The target was a biliverdin-producing heme oxygenase from an unclassified Roseobacter.

Target sequence: MSENGLFLSKKRSQMKAGAPGFARRVIADETCAVHQSLHQHPWISRLTLSSLEMQDYRTLLAAYYQFFSLIEQARQRNNAYDTLSVEDCLAALHADLVALDALPPASEGKLAFLDTKEKVLGSLYVMHGSGFGGRQMNRNIEQVLPDTPRSFFGKSTNPAVWRQLNLELDIISTDREALEDLIVASKQTFARFGEFITCYCERFGRT

Starting nanobody, numbered sequentially along its chain: EVQLVESGGGVVQPGGSLRLSCVASRIDFRFSTFAWYRQTPGNQRDWLATILFFGKTIYADSVKGRFTVSRDNAKNTVYLQMNSLRPEDTALYYCRDVETGYWGQGTLVTVSS

The two are predicted to dock like this:
Amino acid sequence: MSENGLFLSKKRSQMKAGAPGFARRVIADETCAVHQSLHQHPWISRLTLSSLEMQDYRTLLAAYYQFFSLIEQARQRNNAYDTLSVEDCLAALHADLVALDALPPASEGKLAFLDTKEKVLGSLYVMHGSGFGGRQMNRNIEQVLPDTPRSFFGKSTNPAVWRQLNLELDIISTDREALEDLIVASKQTFARFGEFITCYCERFGRT
Amino acid sequence: EVQLVESGGGVVQPGGSLRLSCVASRIDFRFSTFAWYRQTPGNQRDWLATILFFGKTIYADSVKGRFTVSRDNAKNTVYLQMNSLRPEDTALYYCRDVETGYWGQGTLVTVSS
Repeated sequence: MSENGLFLSKKRSQMKAGAPGFARRVIADETCAVHQSLHQHPWISRLTLSSLEMQDYRTLLAAYYQFFSLIEQARQRNNAYDTLSVEDCLAALHADLVALDALPPASEGKLAFLDTKEKVLGSLYVMHGSGFGGRQMNRNIEQVLPDTPRSFFGKSTNPAVWRQLNLELDIISTDREALEDLIVASKQTFARFGEFITCYCERFGRT
Repeated sequence: EVQLVESGGGVVQPGGSLRLSCVASRIDFRFSTFAWYRQTPGNQRDWLATILFFGKTIYADSVKGRFTVSRDNAKNTVYLQMNSLRPEDTALYYCRDVETGYWGQGTLVTVSS
């Protein structure tokens, strides 16, 4: 009972469900802590450091590719949100990996928790909205590894995709249970990304 | 364990065409991404083309316009159509499942001048 009500922070109780931007702001508030924790992730944070090495970059690109692939597979299994796919991100990651001769080692997992369209939409919010390849990372990679491909980290979210995502979030916000499932899945997506990167890089990366 | 079996290699004259096949088993083919590589003796395998599991194709500059990768999910098969073949295309051709890293055994293409 109280957990369902607490998904929507007290600061958001004054906004009406379905109003433009309501869902996005609620989700951002609810995921803020887990999203912030990724900035200090022992492997991901290397992308912002002057000590970034080519081996780190190759391993992280491979890990990103594998995780984005799991998200896209979950989207397709659920027949969800064709216009919000991460296919362009996967193509960019693949192009970078091939140019670096850094084919991704085998991945494990299926993201089985993404078993409804609402949960998939939560994961797509994370993948498109969080900017796992933010502008700071792109600038650092350009400075530290200047002759490397950066198709993925140099990418920005397509404004049409971002707008469509926000429209779908506003629609789902009129269904309290669906919105709660989406928020939980968004938190799980951030957490699973961090866990996946740790496991992958510990297996295939440098310590 | 993934199994990949290439076929369709052979001897062809310059300017000729070949279609290579890669049949995959023990895999969820719908969600598998496949790439074609080639290797000449003493050299590393060169990436040629990829078909992502959602159908998008990507080509190395060296083969763009001459080679076409495609897939048939109903037959668990990936194809490489090679046109305008040149003697320098002579190599052992491999398909690879990108996500698992498994390789086929290769099929030999010889373009005799």

All structures and effects on binding described here were computed, and none was measured in the laboratory.

## Candidate 1

The starting nanobody, the first template, received three replacements: F53→Q, F54→H and T100→D. In CDR2, F53 had packed against target E72, Q73 and L90, and F54 against E87 and L90, while T100 in CDR3 only grazed target A106.

The candidate was predicted to bind far worse and had no reliable pose. Making both rings polar may have weakened packing around target L90, but no single replacement could be blamed.

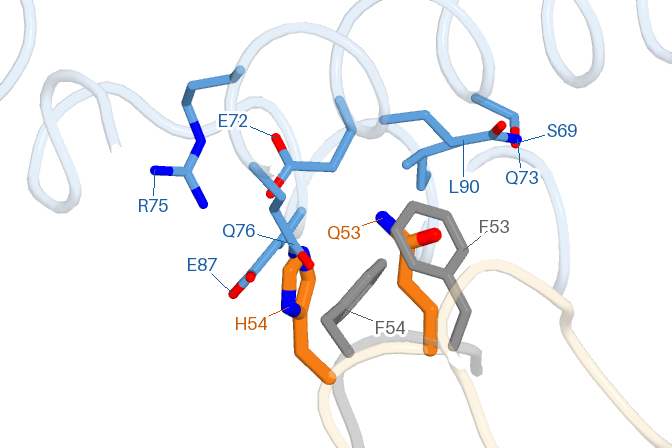
F53→Q and F54→H on the template's pose near target E72, Q73, E87 and L90, with old side chains gray, new ones orange and target residues blue. Each close-up shows one of several predicted models, with close polar atoms joined by dashes; the text follows the consensus of the predictions, so the two can differ.

## Candidate 2

F54→L alone exchanged the CDR2 ring lying against target E87 and L90 for a branched side chain.

This was predicted to impair binding severely, and the nanobody could not be placed with confidence. Leucine is also hydrophobic, so the ring's size or flat shape probably mattered.

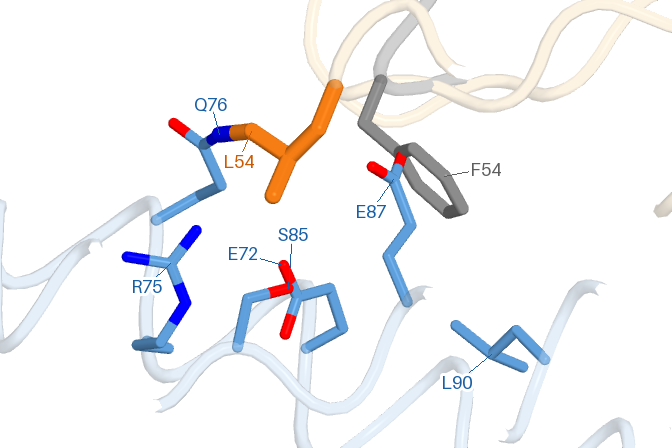
F54→L beside target E87 and L90.

## Candidate 3

E99→A shortened a CDR3 residue that packed against and hydrogen-bonded to target Y65, while its backbone bonded to target Q66.

Predicted binding was much worse, with no dependable pose. Alanine cannot form a side-chain hydrogen bond and offers little surface to a tyrosine, which likely cost the loop an anchor.

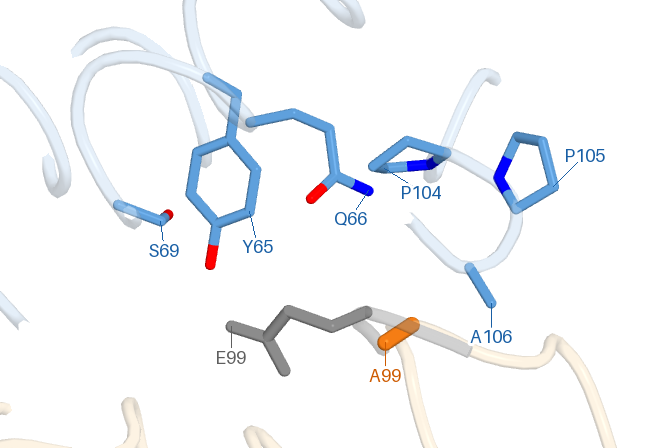
E99→A near target Y65, Q66 and S69.

## Candidate 4

In CDR1, F31→L replaced a ring that rested on target Q73 and R77.

The candidate was predicted to bind far worse, and its placement was uncertain. Glutamine and arginine have flat end groups that can stack on a ring, which leucine may have failed to imitate.

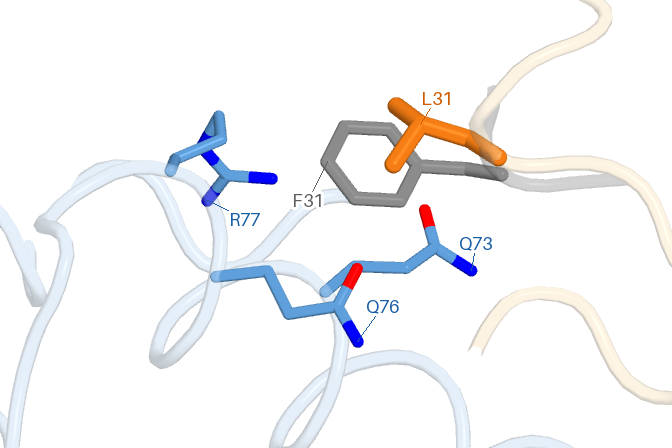
F31→L beside target Q73, Q76 and R77.

## Candidate 5

R96→N altered a CDR3 arginine that packed against L103 in a target loop.

A large loss of binding was predicted, and no credible pose emerged. Arginine's long hydrocarbon stem can lie along a leucine, whereas asparagine was perhaps too short and polar.

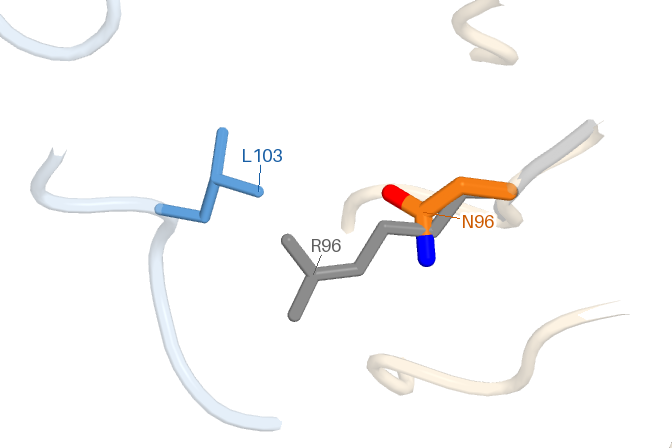
R96→N on the template's pose near target L103.

## Candidate 6

I58→K put a charge in CDR2 where isoleucine had touched A91 and H94 on a target helix.

The replacement was predicted to impair binding greatly, leaving the pose unresolved. Lysine may have been costly to shield from water against this largely uncharged patch.

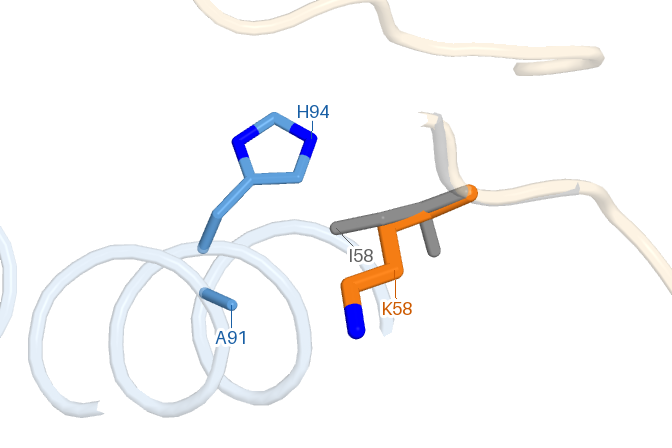
I58→K on the template's pose near target A91 and H94.

## Candidate 7

L52→F, F54→W and I58→L were combined in CDR2. L52 and I58 had both contacted target A91 and H94, and F54 had covered E87 and L90.

This candidate was predicted to bind far better and became the template. F52 and W54 kept their predecessors' partners, L58 only brushed A91 and H94, and framework W103 gained contact with target L103. The larger ring at 52 may have filled the space beside the small alanine, although the individual contributions were not separated.

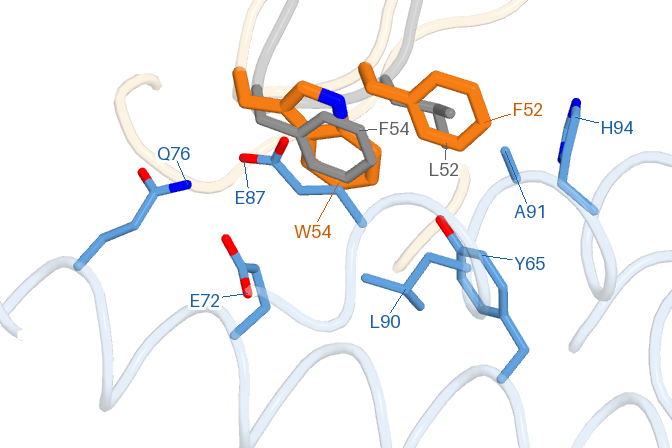
L52→F and F54→W near target E87, L90, A91 and H94.

## Candidate 8

W54→F restored the original CDR2 residue where tryptophan had lain against target E87 and L90.

The reversal was predicted to improve binding, and the template now carried only L52→F and I58→L. F54 touched the same two residues. Elsewhere, binder F52 reached target L90, binder K56 regained its salt bridge with target D88, and binder V98 met target H94. The smaller ring probably let its neighbours settle closer, and the earlier gain evidently had not required tryptophan.

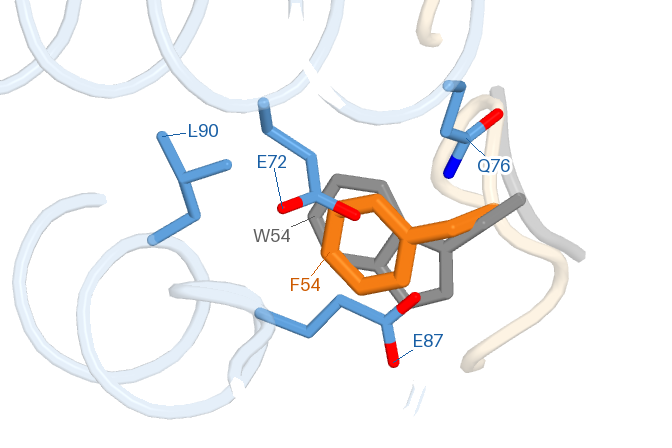
W54→F beside target E87 and L90.

## Candidate 9

F54→H and K56→F in CDR2 were joined by V98→I in CDR3. F54 had packed on target E87 and L90, K56 had paired with D88 and touched A91, and the binder's V98 had contacted target Y65 and H94.

Binding was predicted to be much worse, with no trustworthy pose. Losing the salt bridge and making the ring at 54 polar were both plausible causes, but none of the three replacements was isolated.

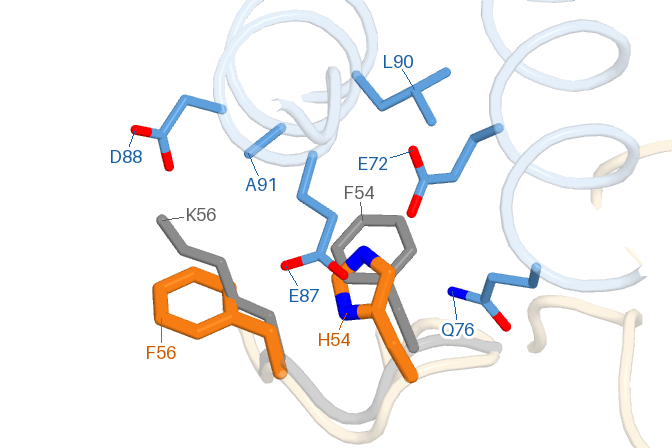
F54→H and K56→F on the template's pose near target E87, D88, L90 and A91.

## Candidate 10

F54→L, at the contact with target E87 and L90, was tried again, now alongside binder F52 and L58.

As before, it was predicted to impair binding severely and gave no reliable placement. The added ring at 52 apparently could not stand in for the one at 54.

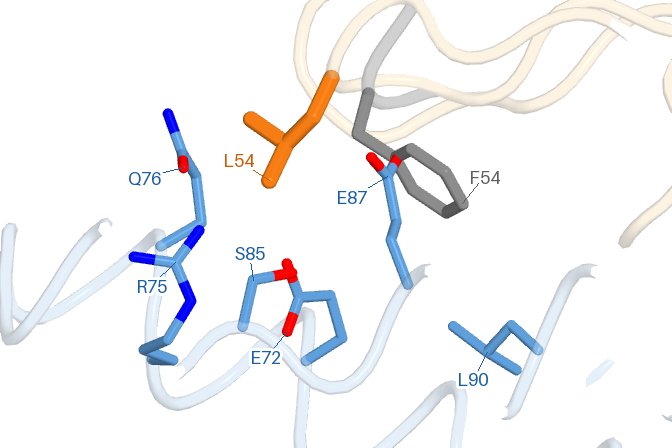
F54→L near target E72, Q76, E87 and L90.

## Candidate 11

T100→S removed a methyl group from a CDR3 residue in marginal contact with target A106.

The candidate was predicted to bind better, so S100 was carried into the template. Serine still only skimmed A106, and binder V98 lost its contact with target H94. These contacts did not explain the gain.

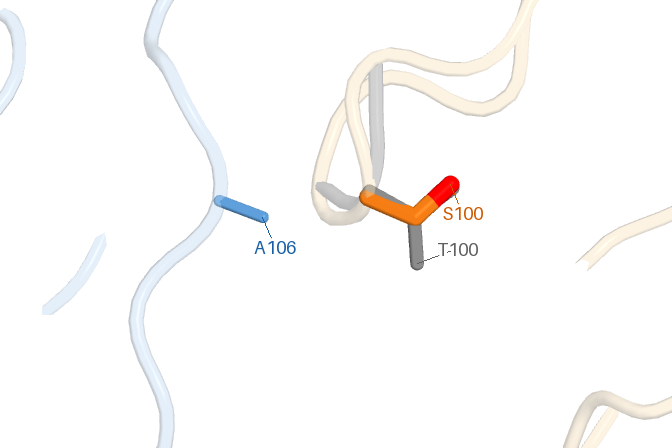
T100→S beside target A106.

## Candidate 12

T33→E lengthened a CDR1 residue that lightly touched target Y65.

The prediction was for far worse binding, without a well-defined pose. Glutamate may have crowded the site or placed a second negative charge near binder E99, which already engaged that tyrosine.

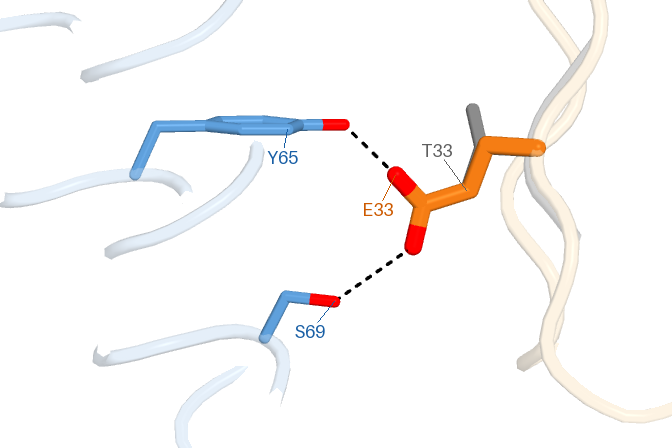
T33→E near target Y65 and S69.

## Candidate 13

F54→Y added a hydroxyl to the CDR2 ring facing target E87 and L90.

This was predicted to impair binding greatly. Yet Y54 kept both contacts and added a hydrogen bond to the E87 backbone, so the contacts offered no explanation. Possibly the bond did not repay the cost of stripping water from the hydroxyl.

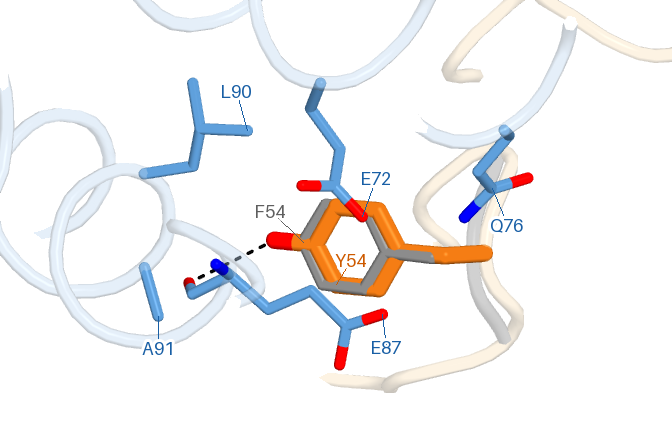
F54→Y beside target E87, L90 and A91.

## Candidate 14

F31→L, F52→I and S100→G changed all three CDRs. F31 had rested on target Q73, F52 had spanned L90, A91 and H94, and S100 had grazed A106.

The combination was predicted to bind far worse. L31 packed on target Q76 and R77 and bonded to Q73 through its backbone, I52 retained only A91, and G100 stayed marginal. Binder W47 and F53 gained contact with target H94 and L90 respectively, and binder R96 bonded to the target's P104 backbone. However, binder K56 lost its salt bridge to D88, and E99 its hydrogen bond to target S69.

The losses probably outweighed the gains. F31→L had been harmful alone in an earlier template, but the blame here could not be divided.

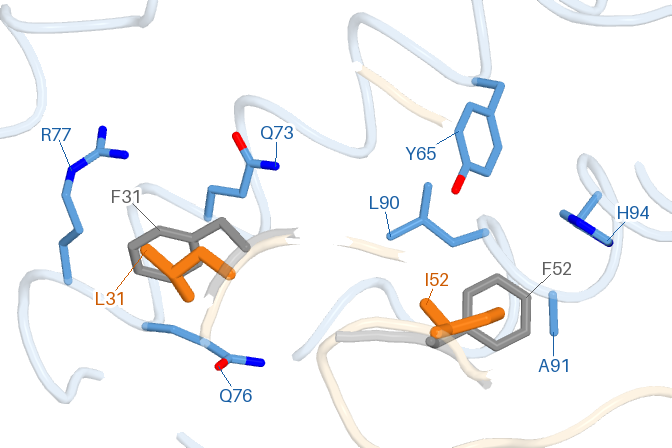
F31→L and F52→I near target Q73, Q76, R77, L90, A91 and H94.

## Candidate 15

F54→I set a β-branched side chain where the CDR2 ring had met target E87 and L90.

Predicted binding fell sharply, and no convincing pose was found. Like leucine, isoleucine probably lacked the broad face needed here.

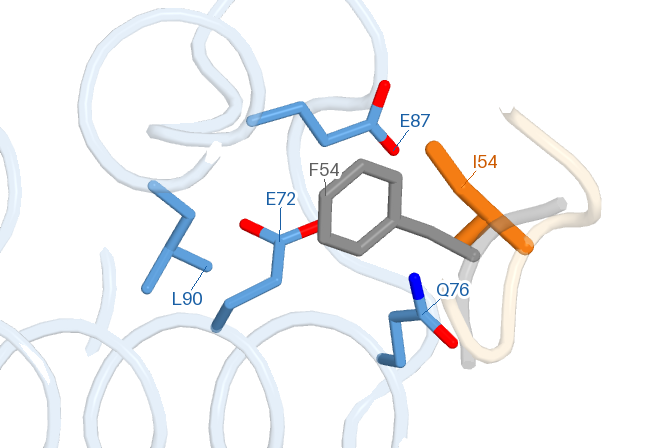
F54→I on the template's pose near target E87 and L90.

## What the predictions favored

The best design was candidate 11, carrying L52→F, I58→L and T100→S. It had a confidently modelled interface and was predicted to bind far better than the start.

Its sequence: EVQLVESGGGVVQPGGSLRLSCVASRIDFRFSTFAWYRQTPGNQRDWLATIFFFGKTLYADSVKGRFTVSRDNAKNTVYLQMNSLRPEDTALYYCRDVESGYWGQGTLVTVSS

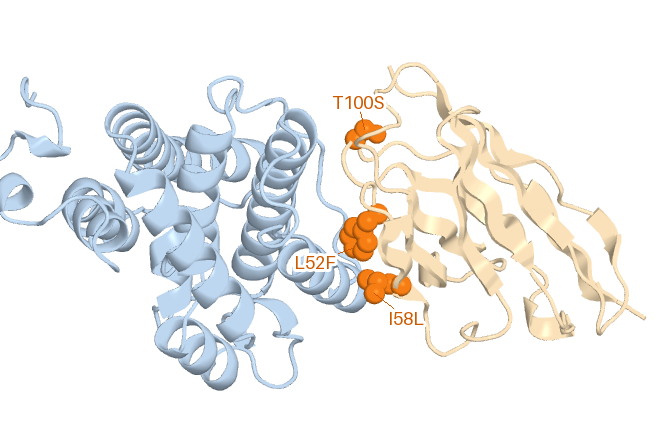
The final complex, with the target pale blue, the binder pale orange and side chains that differ from the start as orange spheres.

The predictions favored CDR2 phenylalanines against the target's helices: F52 over L90, A91 and H94, F53 over E72, Q73 and Q76, and F54 over E87 and L90. Position 54 appeared to need an unadorned ring, since tryptophan was tolerated but inferior, and leucine, isoleucine and tyrosine fared far worse. F52 and L58 were favored as a pair.

They also favored keeping the binder's F31 ring against target Q73, its long R96 against L103, and E99 hydrogen-bonded to Y65, S69 and Q66. Serine was preferred to threonine at binder position 100. Other modelled contacts, never tested singly, joined binder K56 to target D88, T50 to H94, V98 to Y65, W103 to L103, and W47 to the target's V98.

The predictions argued against smaller side chains at binder positions 31, 96 and 99, glutamate at 33, and lysine at 58. An extra hydrogen bond did not by itself mean better predicted binding.